A minibinder against a collagen alpha-1(XII) chain-like protein from Haliotis

A tyrosine on a helix was the landmark of this site, which lay on a collagen alpha-1(XII) chain-like protein from Haliotis. The sequence studied may represent one domain of that protein.

Target sequence: MRIWQLLMVLGLFHIRKASAKRVCGQKKFDILIVEDVSNSIGKLQYSSVKRFEQQMLGDLEINSRGINIAFMVFSVNARVVFQLNAYSNNRSAVLAAVNAQVHEGGASTHIGEAIKLANDDVFTGRNGDRPDADNMVIFFTDAYGTDDDKLVVAANIGYLQSKSEVFVVHSKGPGETANRNATISALASDPDNSHAFSVYNSNAFNAFMQKVRAMHCESLY

The starting minibinder, 88 residues long: MKIEEIKNEIFKKADDLTKKILEKYKDKIEELVELVKKLARRMPAKASFGELKIEIIVRKASDGRIKVYIFRSTKKNPEKVLLVKLVI

Every structure and every change in binding described here came from computation, not experiment.

At the start, the binder's Ile57, Phe71 and Lys80 lay against that tyrosine, Tyr159, while its Tyr69 covered the target's Gln161 and Ser162. Just beyond the helix, the binder's Arg59 and Ser62 met the target's Glu165, and its Lys67 and Lys85 reached the target's Asp190.

1. With asparagine in place of Arg41 and tyrosine in place of Lys80, the binder was predicted to bind far worse than the starting design. Both positions lay in loops. Arg41 had no lasting partner, whereas Lys80 had rested against the target's Tyr159 and hydrogen-bonded to it. The variant could not be placed reliably on the target, and neither mutation could be blamed alone.

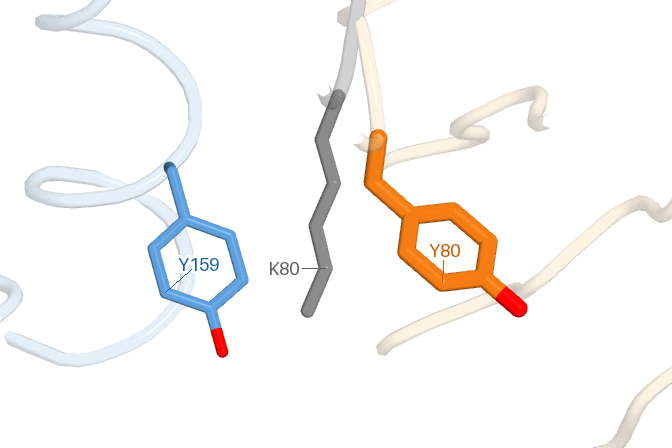
Tyrosine in place of Lys80 beside the target's Tyr159, with the old side chain in gray, the new in orange and the target residue in blue. Dashes in these pictures mark polar contacts in a single prediction; the text follows the consensus of the predictions, so the two can differ.

2. Lysine in place of Met43, phenylalanine in place of Ile57 and tryptophan in place of Tyr69 gave far weaker predicted binding, so the starting design remained the running best. Met43, on the first strand, had made no steady contact. Ile57 and Tyr69, on the second and third strands, had both lain against the target helix around Ser162. Larger rings may have crowded that surface, although no dependable complex emerged to show it.

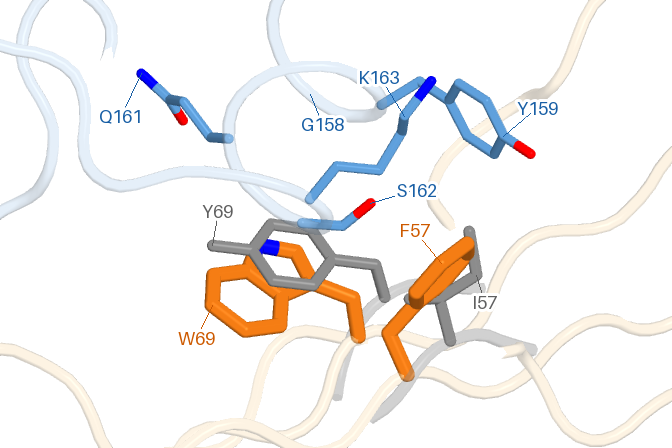
Phenylalanine in place of Ile57 and tryptophan in place of Tyr69, near the target's Tyr159, Gln161 and Ser162.

3. A variant with tryptophan in place of Arg41 was predicted to bind better and became the running best. Where the arginine had found no partner, the indole grazed the target's Pro131 and Asp134. The binder also shifted, bringing its Glu55 into hydrogen bonding and packing with the target's Tyr159, while its Arg59 leaned on Glu165 instead of Lys163. The benefit may have owed as much to this resettling as to the ring's light contact.

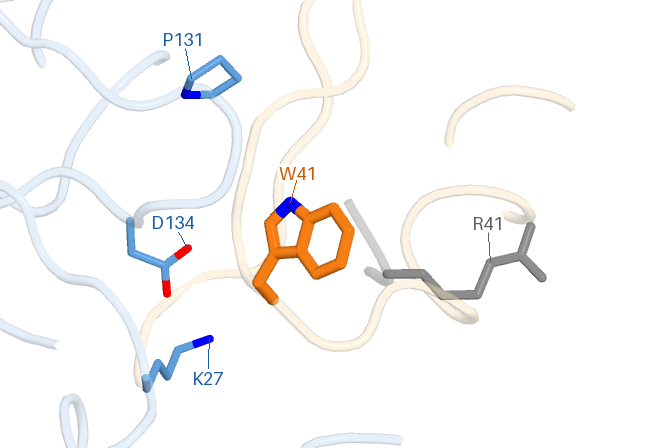
Tryptophan in place of Arg41 near the target's Pro131 and Asp134, with the old binder overlaid on the new pose.

4. Proline in place of Arg42, together with lysine in place of Arg59, was predicted to weaken binding greatly and left no credible bound arrangement. In the running best, the loop residue Arg42 lay against the target's Asp134. Arg59, on the second strand, formed a salt bridge with the target's Glu165 and hydrogen bonds to the backbone of Gln161 and Ser164. Lysine kept the charge but probably could not span these partners as a guanidinium group did, and proline may have distorted the loop.

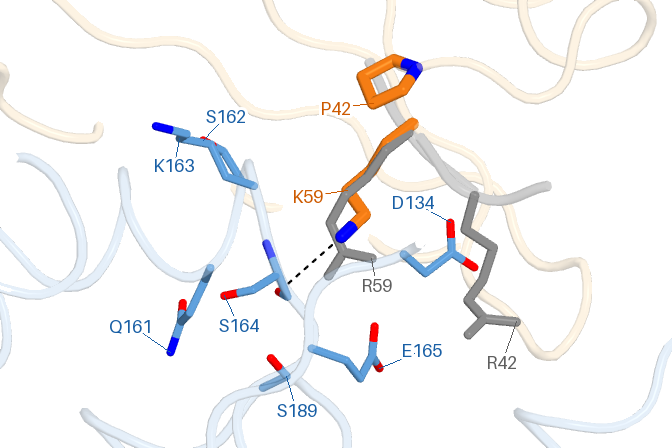
Lysine in place of Arg59 and proline in place of Arg42, with the target's Asp134, Gln161, Ser164 and Glu165.

5. Carrying phenylalanine in place of Ile57 and tryptophan in place of Tyr69, the next variant was predicted to bind far more weakly than the running best. Both original side chains had touched the target's Ser162, and their replacements yielded no trustworthy complex. Since Met43 was unchanged this time, the pair was enough to do the damage, plausibly through excess bulk.

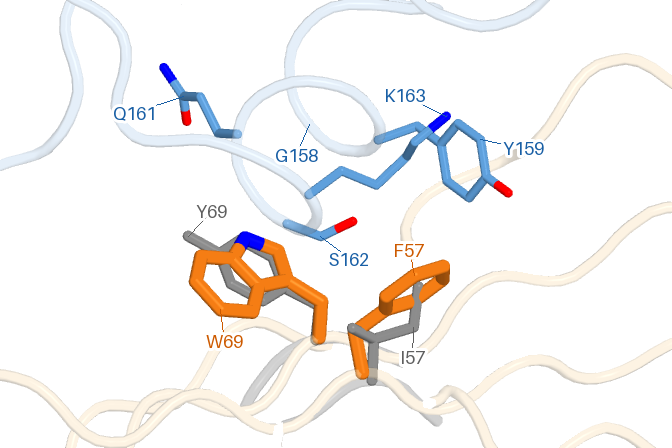
Tryptophan in place of Tyr69 and phenylalanine in place of Ile57, beside the target's Gly158, Tyr159 and Ser162.

6. Predicted binding was far worse with aspartate in place of Lys46 and tyrosine in place of Lys85. On the fourth strand, Lys85's salt bridge to the target's Asp190 gave way to a hydrogen bond from the neutral tyrosine. The binder adopted a different pose, in which first-strand residue 46, formerly brushing the target's Tyr159, bonded backbone to backbone with the target's His14. Losing the charge pair may have helped to unseat it.

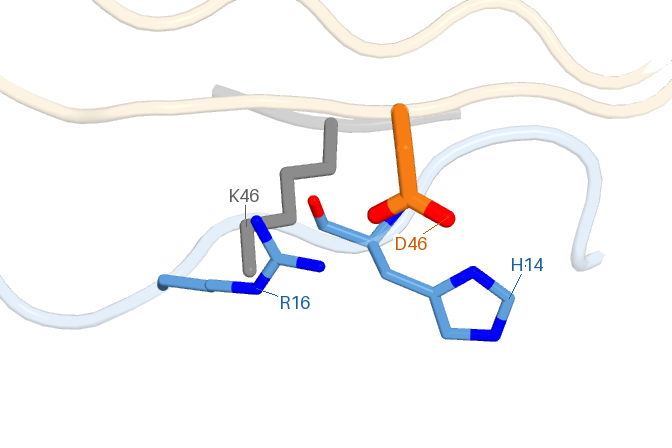
Aspartate in place of Lys46 near the target's His14 and Arg16, with the old binder overlaid on the new pose.

7. Leucine in place of Arg42, on its own, made predicted binding much weaker. Contact between this position and the target's Asp134 disappeared, and the binder moved. A long, positive side chain presumably suited that acidic neighborhood better than a branched hydrocarbon did.

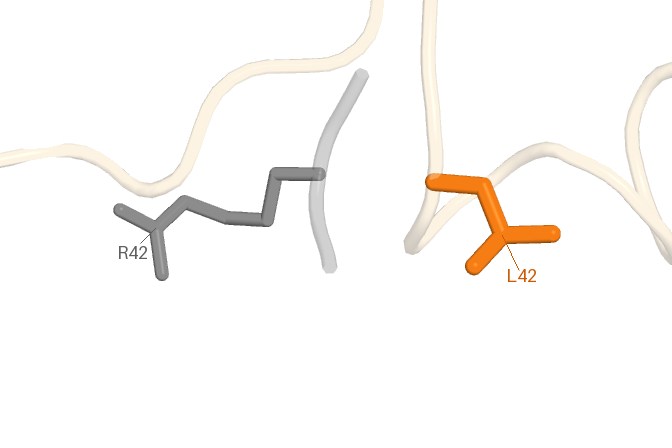
Leucine in place of Arg42, with the old binder overlaid on the new pose and no target residue near enough to draw.

8. With phenylalanine in place of Arg42 and valine in place of Ile57, the binder was predicted to bind worse. The ring kept contact with the target's Asp134 and reached its Met215 and Leu220, while valine still touched Ser162. As the binder shifted, its Trp41 met the target's Lys27, but Arg59 lost its packing against Glu165. The added nonpolar contact apparently did not repay the loss of charge or fit.

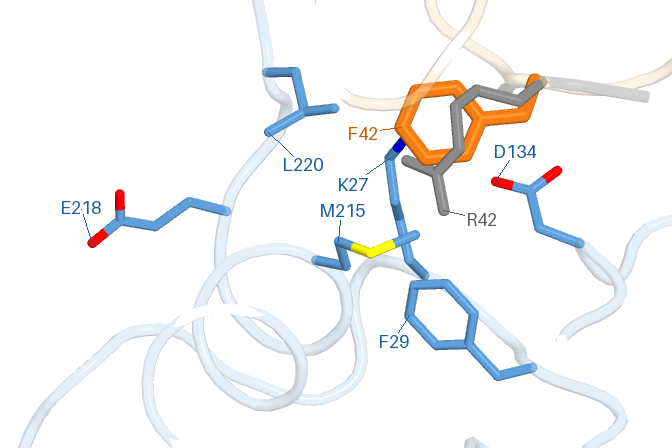
Phenylalanine in place of Arg42, among the target's Asp134, Met215 and Leu220.

9. Asparagine in place of Arg42 and histidine in place of Lys85 produced a variant predicted to bind far worse. In a shifted pose, the asparagine still lay against the target's Asp134, but the histidine scarcely reached Asp190 and the salt bridge was gone. Each mutation removed positive charge beside a target aspartate, a possible common cause.

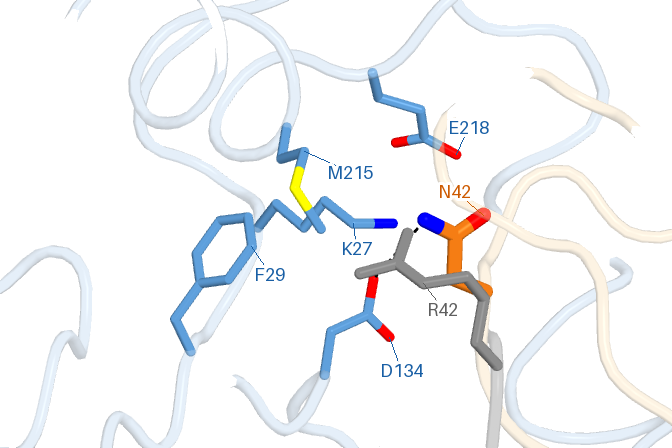
Asparagine in place of Arg42, near the target's Lys27, Asp134 and Met215.

10. Serine in place of Lys67, asparagine in place of Tyr69 and methionine in place of Lys80 were together predicted to weaken binding severely. Lys67, on the third strand, had hydrogen-bonded to the backbone of the target's Asp190, Tyr69 had covered Gln161 and Ser162, and Lys80 had touched Tyr159. With no convincing complex to inspect, loss of the aromatic cover was only one candidate explanation.

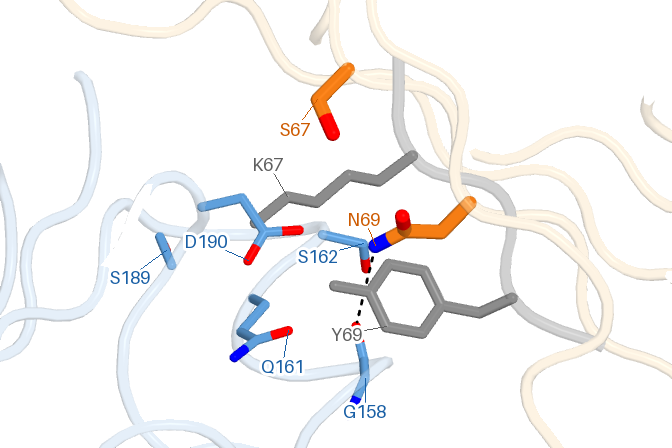
Asparagine in place of Tyr69 and serine in place of Lys67, with the target's Gln161, Ser162 and Asp190.

11. A second strand bearing leucine in place of Glu55, tyrosine in place of Arg59 and lysine in place of Ala61 gave far worse predicted binding and no reliable placement. Leucine could not reproduce Glu55's hydrogen bond to the target's Tyr159, nor tyrosine Arg59's salt bridge to Glu165, a residue that Ala61 had only skimmed. These polar losses probably contributed.

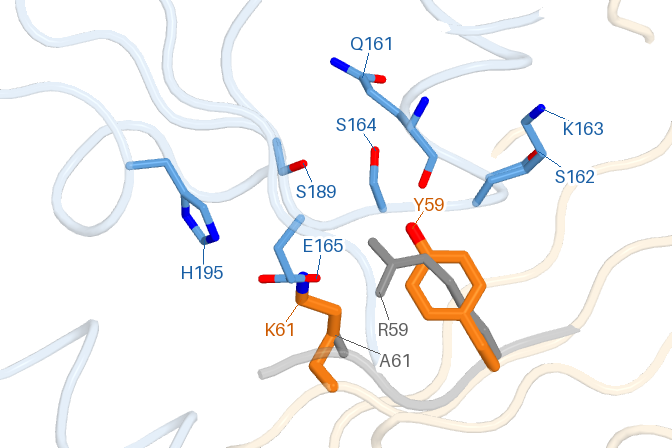
Tyrosine in place of Arg59 and lysine in place of Ala61 near the target's Ser164 and Glu165, with the variant overlaid on the earlier pose.

12. The variant with tryptophan in place of Glu55, alanine in place of Ile57 and threonine in place of Arg59 was predicted to bind much more weakly. The original residues had run along the target from Tyr159 past Ser162 to Glu165. The variant's position was uncertain, but a bulky ring followed by short side chains seemed a poor match for that stretch.

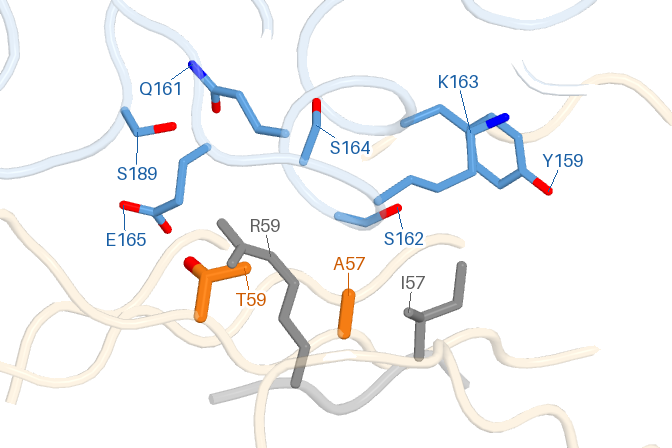
Threonine in place of Arg59 and alanine in place of Ile57 near the target's Tyr159, Ser162 and Glu165, with the variant overlaid on the earlier pose.

13. With lysine in place of Met43, serine in place of Pro44 and tyrosine in place of Lys67, the binder was predicted to bind more tightly, and all three joined Trp41 in the running best. None of the new residues held a steady contact, and Lys67's bond to the target's Asp190 was lost, so local contacts did not explain the gain. A shift in pose may have helped: the binder's Glu79 gained a hydrogen bond to the target's Asn156. Meanwhile Arg59 moved its packing from the target's Glu165 to Lys163, and Tyr69 drew away from Gln161.

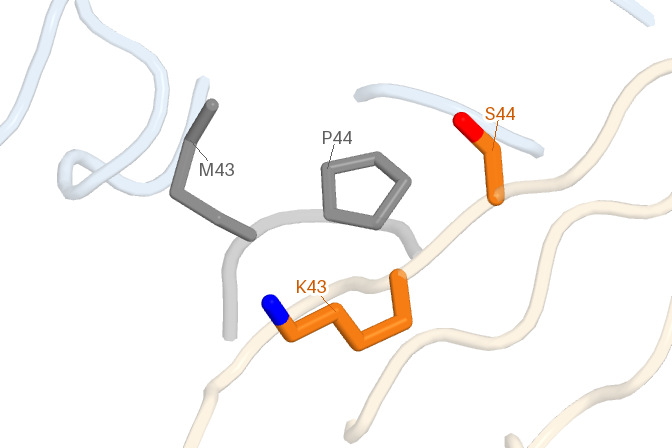
Lysine in place of Met43 and serine in place of Pro44, with the old binder overlaid on the new pose and no target residue near enough to draw.

14. Lysine in place of Trp41 and tyrosine in place of Arg59 led to far worse predicted binding. The lysine lost the contact that tryptophan had made with the target's Asp134. The tyrosine merely brushed the target's Gln161 and Ser162, without arginine's backbone hydrogen bonds or its salt bridge to Glu165. Either loss could have mattered.

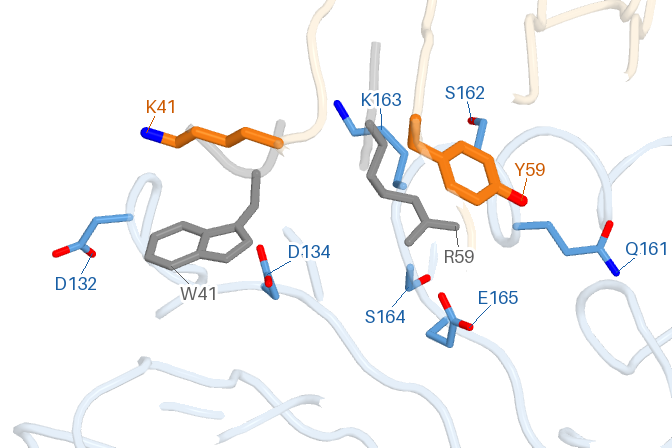
Tyrosine in place of Arg59 and lysine in place of Trp41, with the target's Asp134, Gln161, Ser162 and Glu165.

15. Glycine in place of Ala40 and tryptophan in place of Tyr69 gave a variant predicted to bind better, and both were kept. Loop position 40, previously without a partner, now lightly touched the target's Asp134, and the indole covered Gln161 as well as Ser162. The binder's Arg42 gained a hydrogen bond to the backbone of the target's Ala133, and Ser62 gained one to His195. The mutations could not be credited separately, but the result suggested that Trp69's earlier setbacks arose from the accompanying Phe57 or the different background.

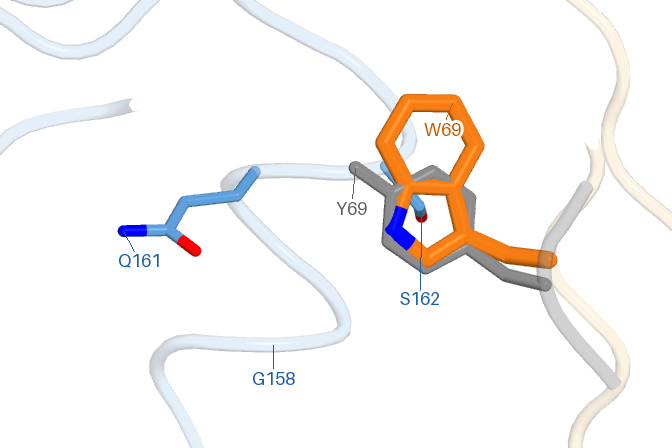
Tryptophan in place of Tyr69, beside the target's Gly158, Gln161 and Ser162.

This last variant was the best overall. Its interface was modelled with confidence, and it was predicted to bind far better than the starting design.

Final sequence: MKIEEIKNEIFKKADDLTKKILEKYKDKIEELVELVKKLGWRKSAKASFGELKIEIIVRKASDGRIYVWIFRSTKKNPEKVLLVKLVI

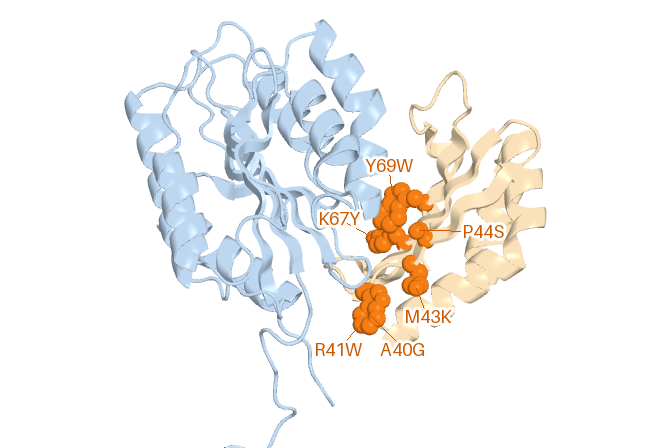
The final complex, with the target in pale blue, the binder in pale orange and the side chains that differ from the start as orange spheres.

The predictions favored a binder that covered the target helix from Gly158 to Ser162 with isoleucine at 57 and aromatic rings at 69 and 71, while its Glu55 and Lys80 engaged Tyr159 and its Glu79 bonded to Asn156. Around this patch, they favored positive side chains facing the target's acids: Arg59 for Glu165 and the nearby backbone, Arg42 for Asp129, and Lys85 for Asp190. The binder's small, polar Ser62 bonded to Glu165, His195 and Lys211, and its Trp41, the only improvement isolated by a single mutation, settled against Asp132. The predictions disfavored enlarging 57 and 69 together, and every variant that replaced Arg42, Arg59, Glu55, Lys80 or Lys85, although of these only Arg42 was tested alone.